# An antibody Fv against FlgN

The target is the flagellar protein FlgN from Vibrio metschnikovii: MTATATQLIQEFIYSITVDLELYQTLSSLLREQKSIYLAFDSKALKDNIAQQMPLLEQLNTNAEKRSLNLRKLGLANDEQSVQRIFNALPSKLSIKVSNQWHSLKRLINDCHQLNQSNGQSSAAFHEIVFHIKYPAQHTYEEPRF

The starting Fv, numbered sequentially along each chain, is: VH: EVQLQESGPSLVKPSQTLSLTCSVTGDVNEFSEWSWIRKFPGNKLEYMGYIDFLDFTSYHPSLKSRISITRDTSKNQHYLQLSSVTTEDTATYYCANSLNAYWGEGTLVTVSA VL: DIVLTQSPATLSVTPGDSVSLSCRASQSVGIFLHWYQQKSHESPRLLIKYIAVRLSGIPSRFSGSGSGTDFTLSINSVETEDFGMYFCQQTQSDPFTFGGGTKLEIK

Predicted structure:
Amino acid sequence: MTATATQLIQEFIYSITVDLELYQTLSSLLREQKSIYLAFDSKALKDNIAQQMPLLEQLNTNAEKRSLNLRKLGLANDEQSVQRIFNALPSKLSIKVSNQWHSLKRLINDCHQLNQSNGQSSAAFHEIVFHIKYPAQHTYEEPRF
Amino acid sequence: EVQLQESGPSLVKPSQTLSLTCSVTGDVNEFSEWSWIRKFPGNKLEYMGYIDFLDFTSYHPSLKSRISITRDTSKNQHYLQLSSVTTEDTATYYCANSLNAYWGEGTLVTVSA
Amino acid sequence: DIVLTQSPATLSVTPGDSVSLSCRASQSVGIFLHWYQQKSHESPRLLIKYIAVRLSGIPSRFSGSGSGTDFTLSINSVETEDFGMYFCQQTQSDPFTFGGGTKLEIK
Repeated sequence: MTATATQLIQEFIYSITVDLELYQTLSSLLREQKSIYLAFDSKALKDNIAQQMPLLEQLNTNAEKRSLNLRKLGLANDEQSVQRIFNALPSKLSIKVSNQWHSLKRLINDCHQLNQSNGQSSAAFHEIVFHIKYPAQHTYEEPRF
Repeated sequence: EVQLQESGPSLVKPSQTLSLTCSVTGDVNEFSEWSWIRKFPGNKLEYMGYIDFLDFTSYHPSLKSRISITRDTSKNQHYLQLSSVTTEDTATYYCANSLNAYWGEGTLVTVSA
Repeated sequence: DIVLTQSPATLSVTPGDSVSLSCRASQSVGIFLHWYQQKSHESPRLLIKYIAVRLSGIPSRFSGSGSGTDFTLSINSVETEDFGMYFCQQTQSDPFTFGGGTKLEIK
């Protein structure tokens, strides 16, 4: 089954939309976690963390898929290649997608800061934040956790 | 707060085209997908299709030859057109936004001679 | 098409009971499984997204669980306002699909 270049680009761009909603959901959970933590409610905290983990796993999968699609397009796994995809789109669409990409990167950083503020350290979370912040980089050289 | 409101005819004759408008008010996320869902008598829900912020559409395969979803961002509206309707298209039609978190109130459309 | 099969079709309970509603997918839907409540003469209301994430304002007595193809909506200590229809929805693959619904009714 061979995906066309158009299909690979559409998948890449669509995944940004998916990740925006996933990261907005994660952000809400992290803000809720801070309130739960300050209230010392261990049951609610466990429930909150259990809600985060599937989101983090999916976000990691999406980042890996984006990197794979870049490679299938014959592009390097870097930010410059992402910008080349956006610049190949019609001008109005290119602007919209670029704004969306910037919003995603900001939201990832916000989630990372919220997680650090909550005092939570998770190998899965750090892995995903690194992948999203550097969406074109493979994880084969990442430190083990 | 985001609010959605469906408008259009409540009675349509067989073979005609059903046309509905969804009007959106409130602070709408520009990454939103705009969906149409219908509920048949007997409580069966069908996801009819969507148009996204990039104007890509995805339609239910059974409707693909008859359905069109379009939008006008300057009016914050999106539209459903369903051609060649039959009595089997009688349903309550809902518009929805932002991964189906916001739904309109629904509008009953009856297809009858 | 991914078929979502909900069971039971009807669940009759007394307020205060705890219940579980089942949704089974014909193939894996990943985390893209969502739960809706619809009361008579109202629009569907999204309760839970991504298997287990409650929307703002949804009481903690609602919880979701599952993975892959088997999913459960649990309601601890059912209240009178909880009676109505419950639907699962998958958004993993086009076309997005809904389950046939479970009616939660007072006994």

All structures and binding changes here are computed predictions, not measurements.

## The light-chain loops

The first round makes VL I31A in CDR-L1, where the isoleucine rests against target Pro54 and Gln58. Following this mutation, the Fv is predicted to bind more tightly, and it becomes the reference. Alanine keeps both neighbors and adds a backbone hydrogen bond to Gln58, while VL Ile51 and Val53 pick up target Pro54 and Leu55, respectively. The smaller side chain probably lets the light chain settle closer.

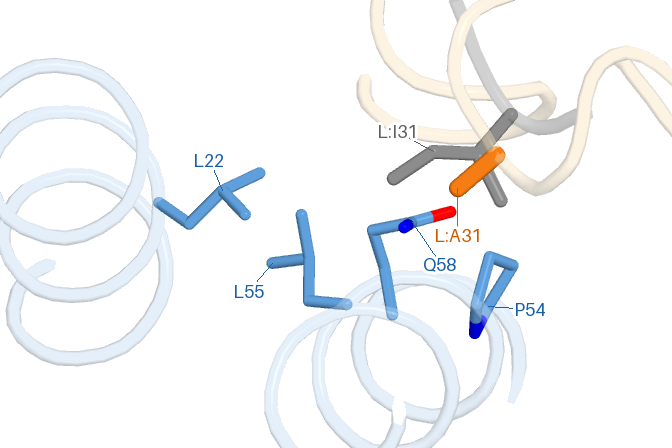
VL I31A beside target Pro54 and Gln58, with the old side chain gray, the new one orange and target residues blue. Throughout, dashed lines are the polar contacts of just the one model drawn; the description keeps to bonds found in a majority of the models.

Round two, VL A31I/F32Y, restores the isoleucine and adds a hydroxyl to Phe32, which lies against target Val18 and Gln58. With these mutations, predicted binding declines. Tyrosine keeps the same partners, but the backbone bond and the new CDR-L2 packing disappear. Undoing the first mutation could explain this without any cost from tyrosine.

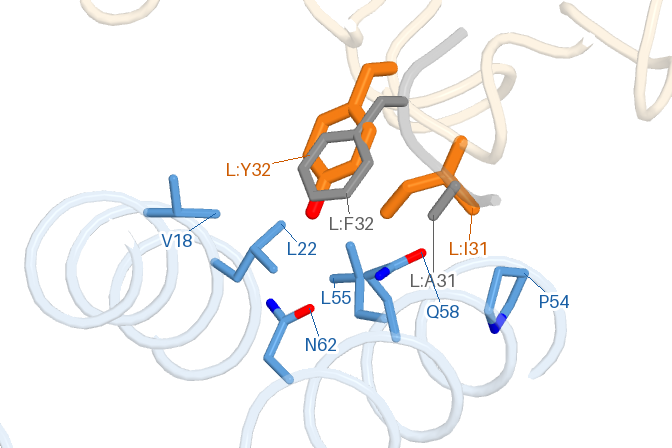
VL A31I/F32Y near target Val18, Pro54 and Gln58.

Next, VL Y50F removes the hydroxyl from a CDR-L2 ring that sits against target Glu21, Leu22 and Leu55. The variant's modelled binding falls far short of the reference. Phenylalanine touches the same residues, so the contacts do not explain the loss, though the hydroxyl evidently matters to the prediction.

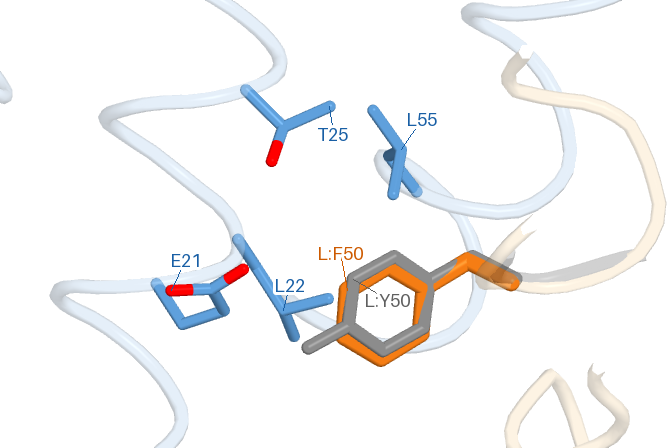
VL Y50F among target Glu21, Leu22, Thr25 and Leu55.

VL F32Y/A52L revisits the ring at target Val18 and Gln58 and enlarges Ala52, which only grazes target Ala50, Gln51 and Pro54. This variant is expected to associate much less readily. Tyrosine hydrogen-bonds to target Asn62 and leucine packs against all the alanine's neighbors, yet VH Asn29 loses its bond to target Gln24 and VH Phe31 leaves Leu20. Added bulk may tilt the Fv, but either mutation could be responsible.

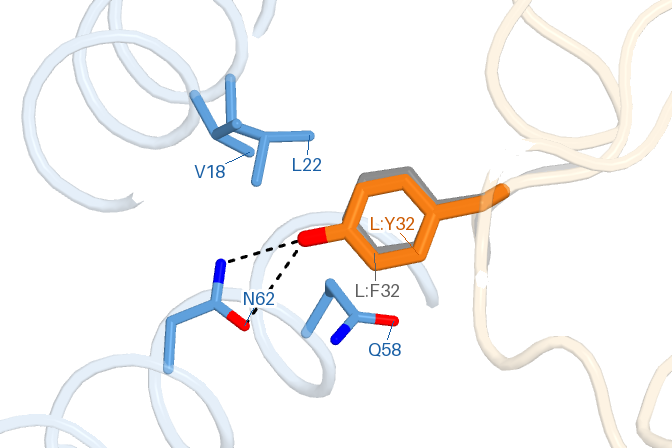
VL F32Y near target Val18, Gln58 and Asn62.

## Across both chains

Round five combines VH L99I, at a CDR-H3 leucine touching target Glu21, with VL A52S at the lightly engaged alanine. Introducing them sharply lowers predicted binding. Isoleucine still meets Glu21 and serine meets target Gln51, but the heavy chain again lets go of Gln24 and Leu20. These modest changes may disturb the seating, though their effects cannot be separated.

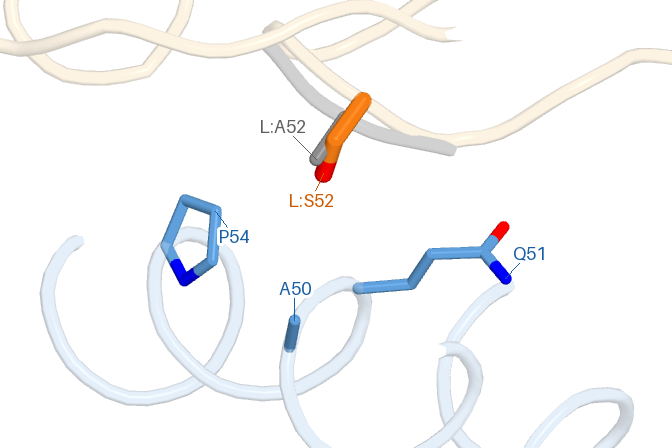
VL A52S beside target Ala50, Gln51 and Pro54.

VL F32N then replaces the ring on target Val18 and Gln58 with a small amide. The resulting Fv is predicted to bind far less tightly. Asparagine loses Val18 and only brushes Gln58, the Fv shifts, and the backbone bond from VL Ala31 goes. The ring probably anchors the loop by covering the hydrophobic valine.

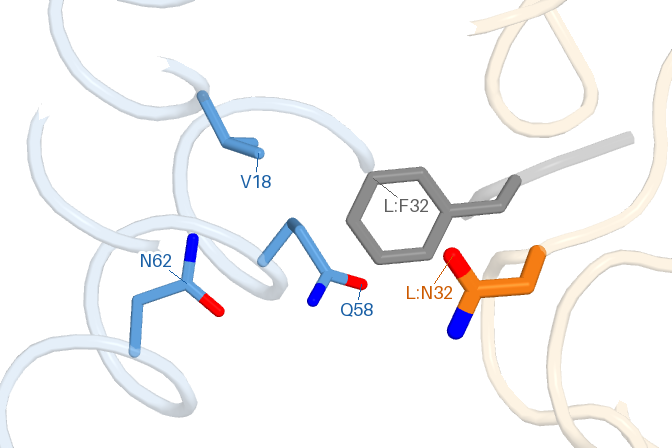
VL F32N with target Val18, Gln58 and Asn62.

VL A31I/V53T pairs the isoleucine at target Pro54 and Gln58 with a change to Val53, which contacts target Thr25, Leu29, Gln51 and Leu55. Computed binding drops steeply. No reliable placement emerges, so there are no new contacts to interpret. A hydroxyl could sit poorly against the leucines, but the isoleucine already carries a cost.

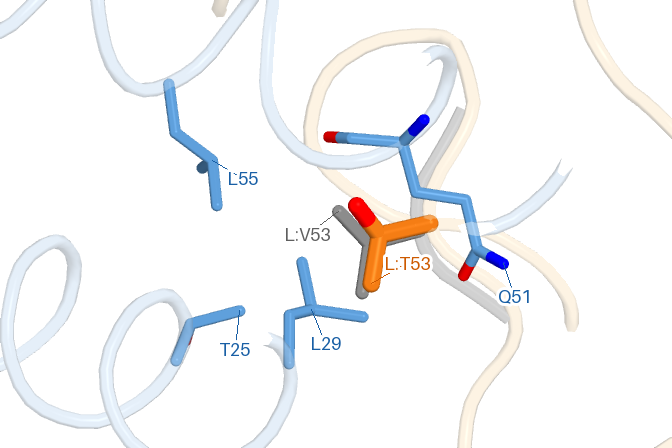
VL V53T laid onto the reference pose, near target Thr25, Leu29, Gln51 and Leu55.

Round eight makes VH F31N, at a CDR-H1 ring against target Leu20 and Gln100, together with VL G30E, at a glycine skimming target Gln58. The variant greatly underperforms the reference in predicted binding. Its placement is also uncertain. Losing the aromatic cover on Leu20 is a plausible cause, as is exchanging a flexible glycine for a charged residue.

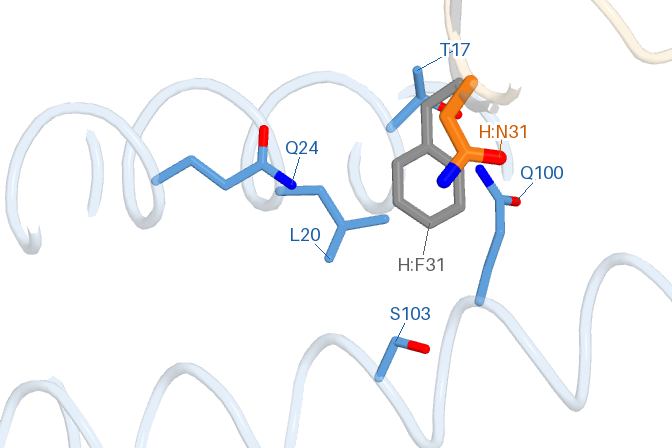
VH F31N laid onto the reference pose, near target Leu20, Gln24 and Gln100.

## Around target Tyr14

VL F96S shrinks a CDR-L3 phenylalanine that makes only glancing contact with target Tyr14. The variant is expected to associate about as readily as the reference, which stays in place. Serine has no consistent partner on the target, suggesting that the ring contributes little.

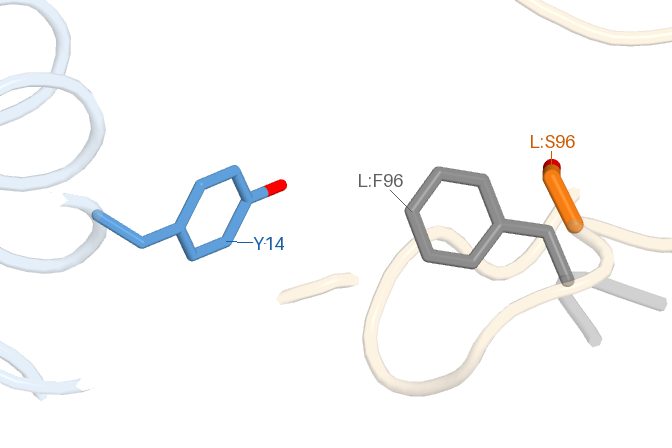
VL F96S and target Tyr14.

VL F96Y instead extends that ring with a hydroxyl. Introducing it leaves predicted binding essentially intact, and it is not kept. Tyrosine does hydrogen-bond to target Tyr14, but a peripheral bond may merely replace one made with water.

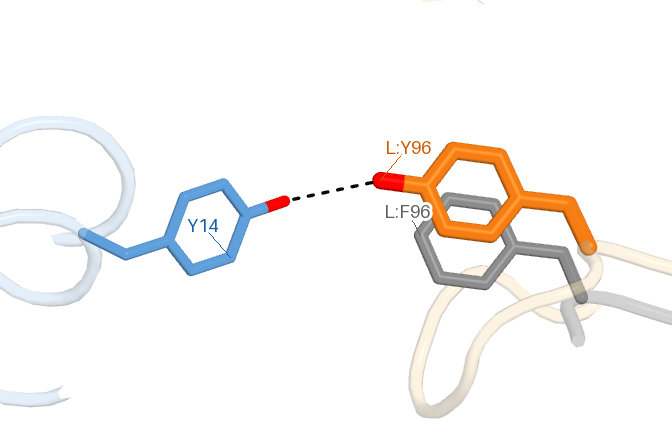
VL F96Y and target Tyr14.

## The heavy-chain loops

VH F31W/E33R enlarges the ring at target Leu20 and Gln100 and reverses the charge of Glu33, which has no stable target contact. Following these mutations, the Fv is predicted to bind more tightly, and it becomes the new reference.

Tryptophan spans target Leu20, Glu21 and Gln24 and hydrogen-bonds to Glu21. Arginine lies against target Tyr14 and hydrogen-bonds to it. VH Glu30 gains a backbone bond to target Gln100 and VH Asp55 a salt bridge to Lys96, although VH Asn29, Phe53 and Leu99 give up contacts. Both new side chains combine a flat surface with hydrogen-bond donation, which probably suits this mixed polar and nonpolar face. Neither can take the credit alone.

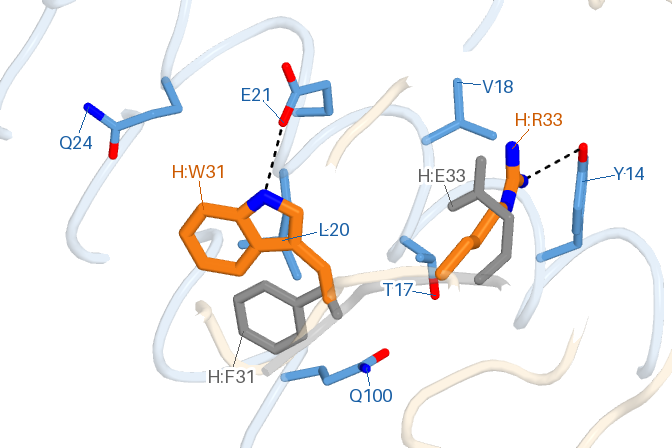
VH F31W/E33R with target Tyr14, Leu20, Glu21 and Gln24.

Round twelve combines VH L54I, at a CDR-H2 leucine nestled among target Leu93, Lys96, Val97 and Gln100, with VL A31T beside target Pro54 and Gln58. Predicted binding declines sharply. Threonine keeps the alanine's contacts and adds a hydrogen bond to Gln58, but isoleucine retains only Leu93. The Lys96 salt bridge, the backbone bond to Gln100 and the tryptophan's bond to Glu21 vanish. Branching nearer the backbone may fit poorly at VH 54, although threonine could contribute too.

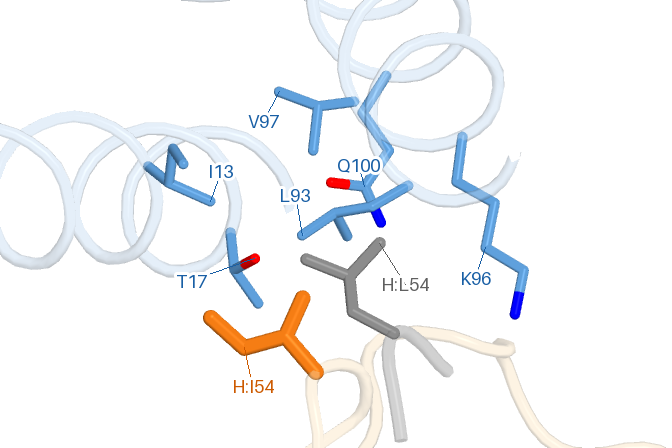
VH L54I among target Leu93, Lys96, Val97 and Gln100.

VH D55W replaces the aspartate paired with target Lys96. The variant's computed binding falls below that of the reference. Tryptophan scarcely reaches the lysine, VH Trp31 loses Glu21, and the backbone bond to Gln100 goes. The charge pair likely helps position the heavy chain.

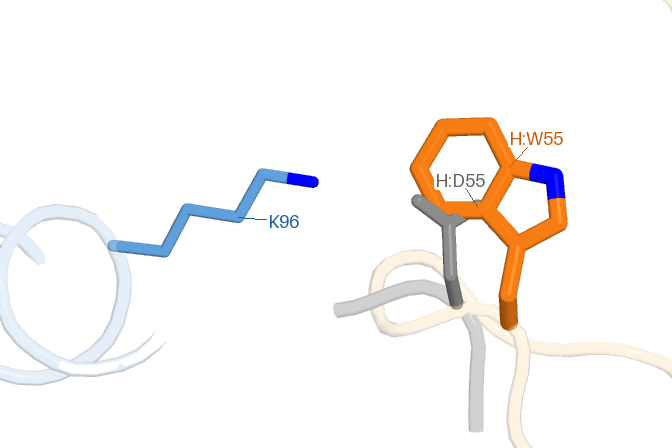
VH D55W and target Lys96.

## CDR-L1 and CDR-H2

VL F32D puts a carboxylate in place of the ring on target Val18 and Gln58. This variant is expected to associate far less readily. Like asparagine, aspartate abandons Val18 and just grazes Gln58. The Fv moves, and even VH Trp31 loses Glu21. Since the neutral amide also fares badly, the missing ring is a likelier cause than charge alone.

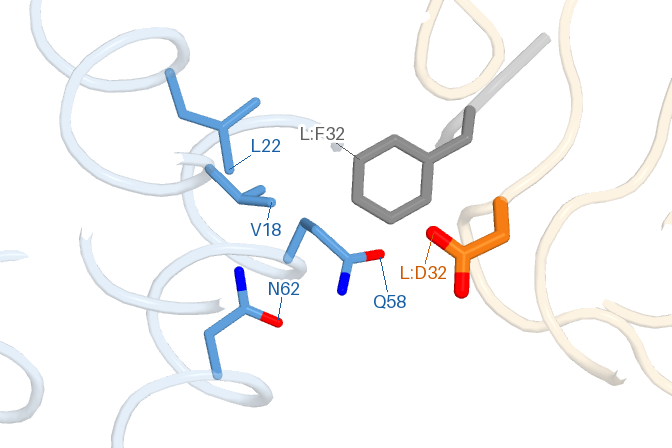
VL F32D near target Val18, Leu22 and Gln58.

VH F56S/VL A31L removes a ring from target Leu93 and enlarges the alanine at target Pro54 and Gln58. Introducing the pair greatly lowers predicted binding. The Fv changes position, with serine bonding to target Gln10 and leucine reaching Leu55 but losing the backbone bond to Gln58. Both lost packing at Leu93 and crowding in CDR-L1 are plausible causes.

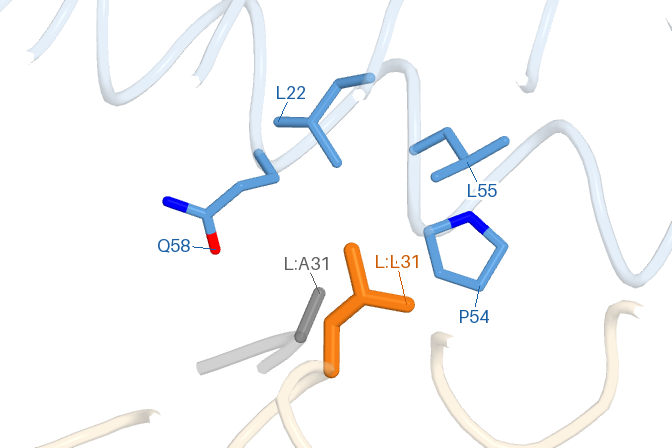
VL A31L beside target Pro54, Leu55 and Gln58.

VL G30N adds a side chain to the glycine at the edge of target Gln58. The Fv is predicted to bind about as tightly as the reference, which is retained. Asparagine remains marginal to the interface, and VL Tyr50 loses contact with target Thr25 at no evident cost. Glycine itself seems dispensable here.

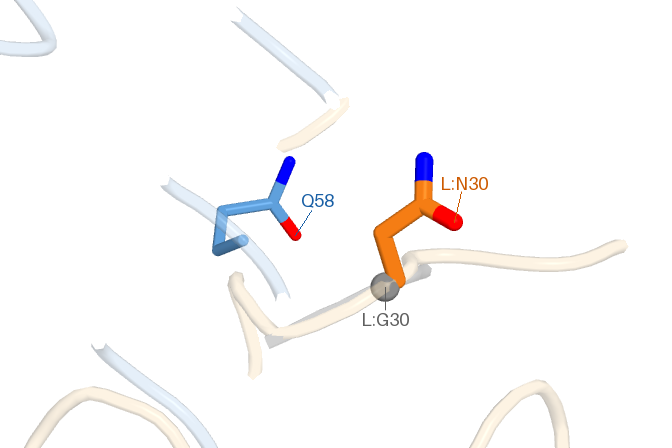
VL G30N and target Gln58.

## What FlgN wants from a binder

The best design carries VL I31A and VH F31W/E33R, and is predicted to bind far better than the starting Fv: VH: EVQLQESGPSLVKPSQTLSLTCSVTGDVNEWSRWSWIRKFPGNKLEYMGYIDFLDFTSYHPSLKSRISITRDTSKNQHYLQLSSVTTEDTATYYCANSLNAYWGEGTLVTVSA VL: DIVLTQSPATLSVTPGDSVSLSCRASQSVGAFLHWYQQKSHESPRLLIKYIAVRLSGIPSRFSGSGSGTDFTLSINSVETEDFGMYFCQQTQSDPFTFGGGTKLEIK

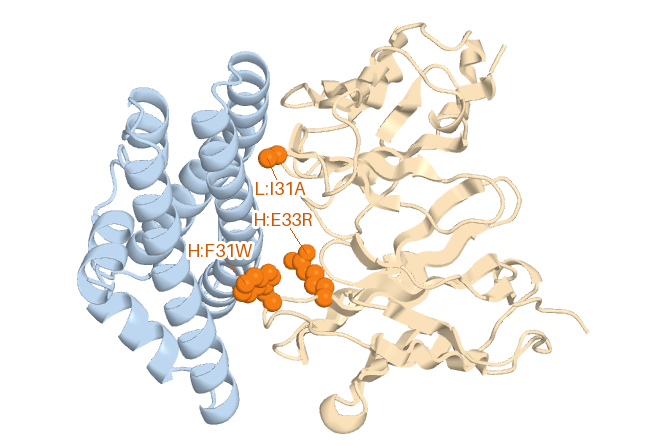
The final complex, with the target pale blue, the Fv pale orange and side chains that differ from the start as orange spheres.

On the light chain, the predictions favor a small alanine at VL 31, allowing a backbone bond to target Gln58. They also favor phenylalanine at VL 32 over target Val18, and tyrosine at VL 50 against Glu21, Leu22 and Leu55. VL Val53 covers target Leu29 and Leu55, while VL Lys49 and Arg54, neither of them mutated, pair with target Glu21 and Asp47.

On the heavy chain, they favor Trp31 and Arg33 together, combining packing with hydrogen bonds to target Glu21 and Tyr14. VH Leu54 and Phe56 supply nonpolar contact around target Leu93, and VH 55 prefers an acid opposite Lys96.

The predictions argue against small polar residues at VL 32, removing the VL Tyr50 hydroxyl, and giving up the Lys96 salt bridge. Bulk at VL 31 also looks unfavorable, though only isoleucine is compared with alanine in isolation. VL 96 and, for asparagine at least, VL 30 tolerate change without gain. Above all, a new local contact appears to be worth little if the rest of the interface loosens.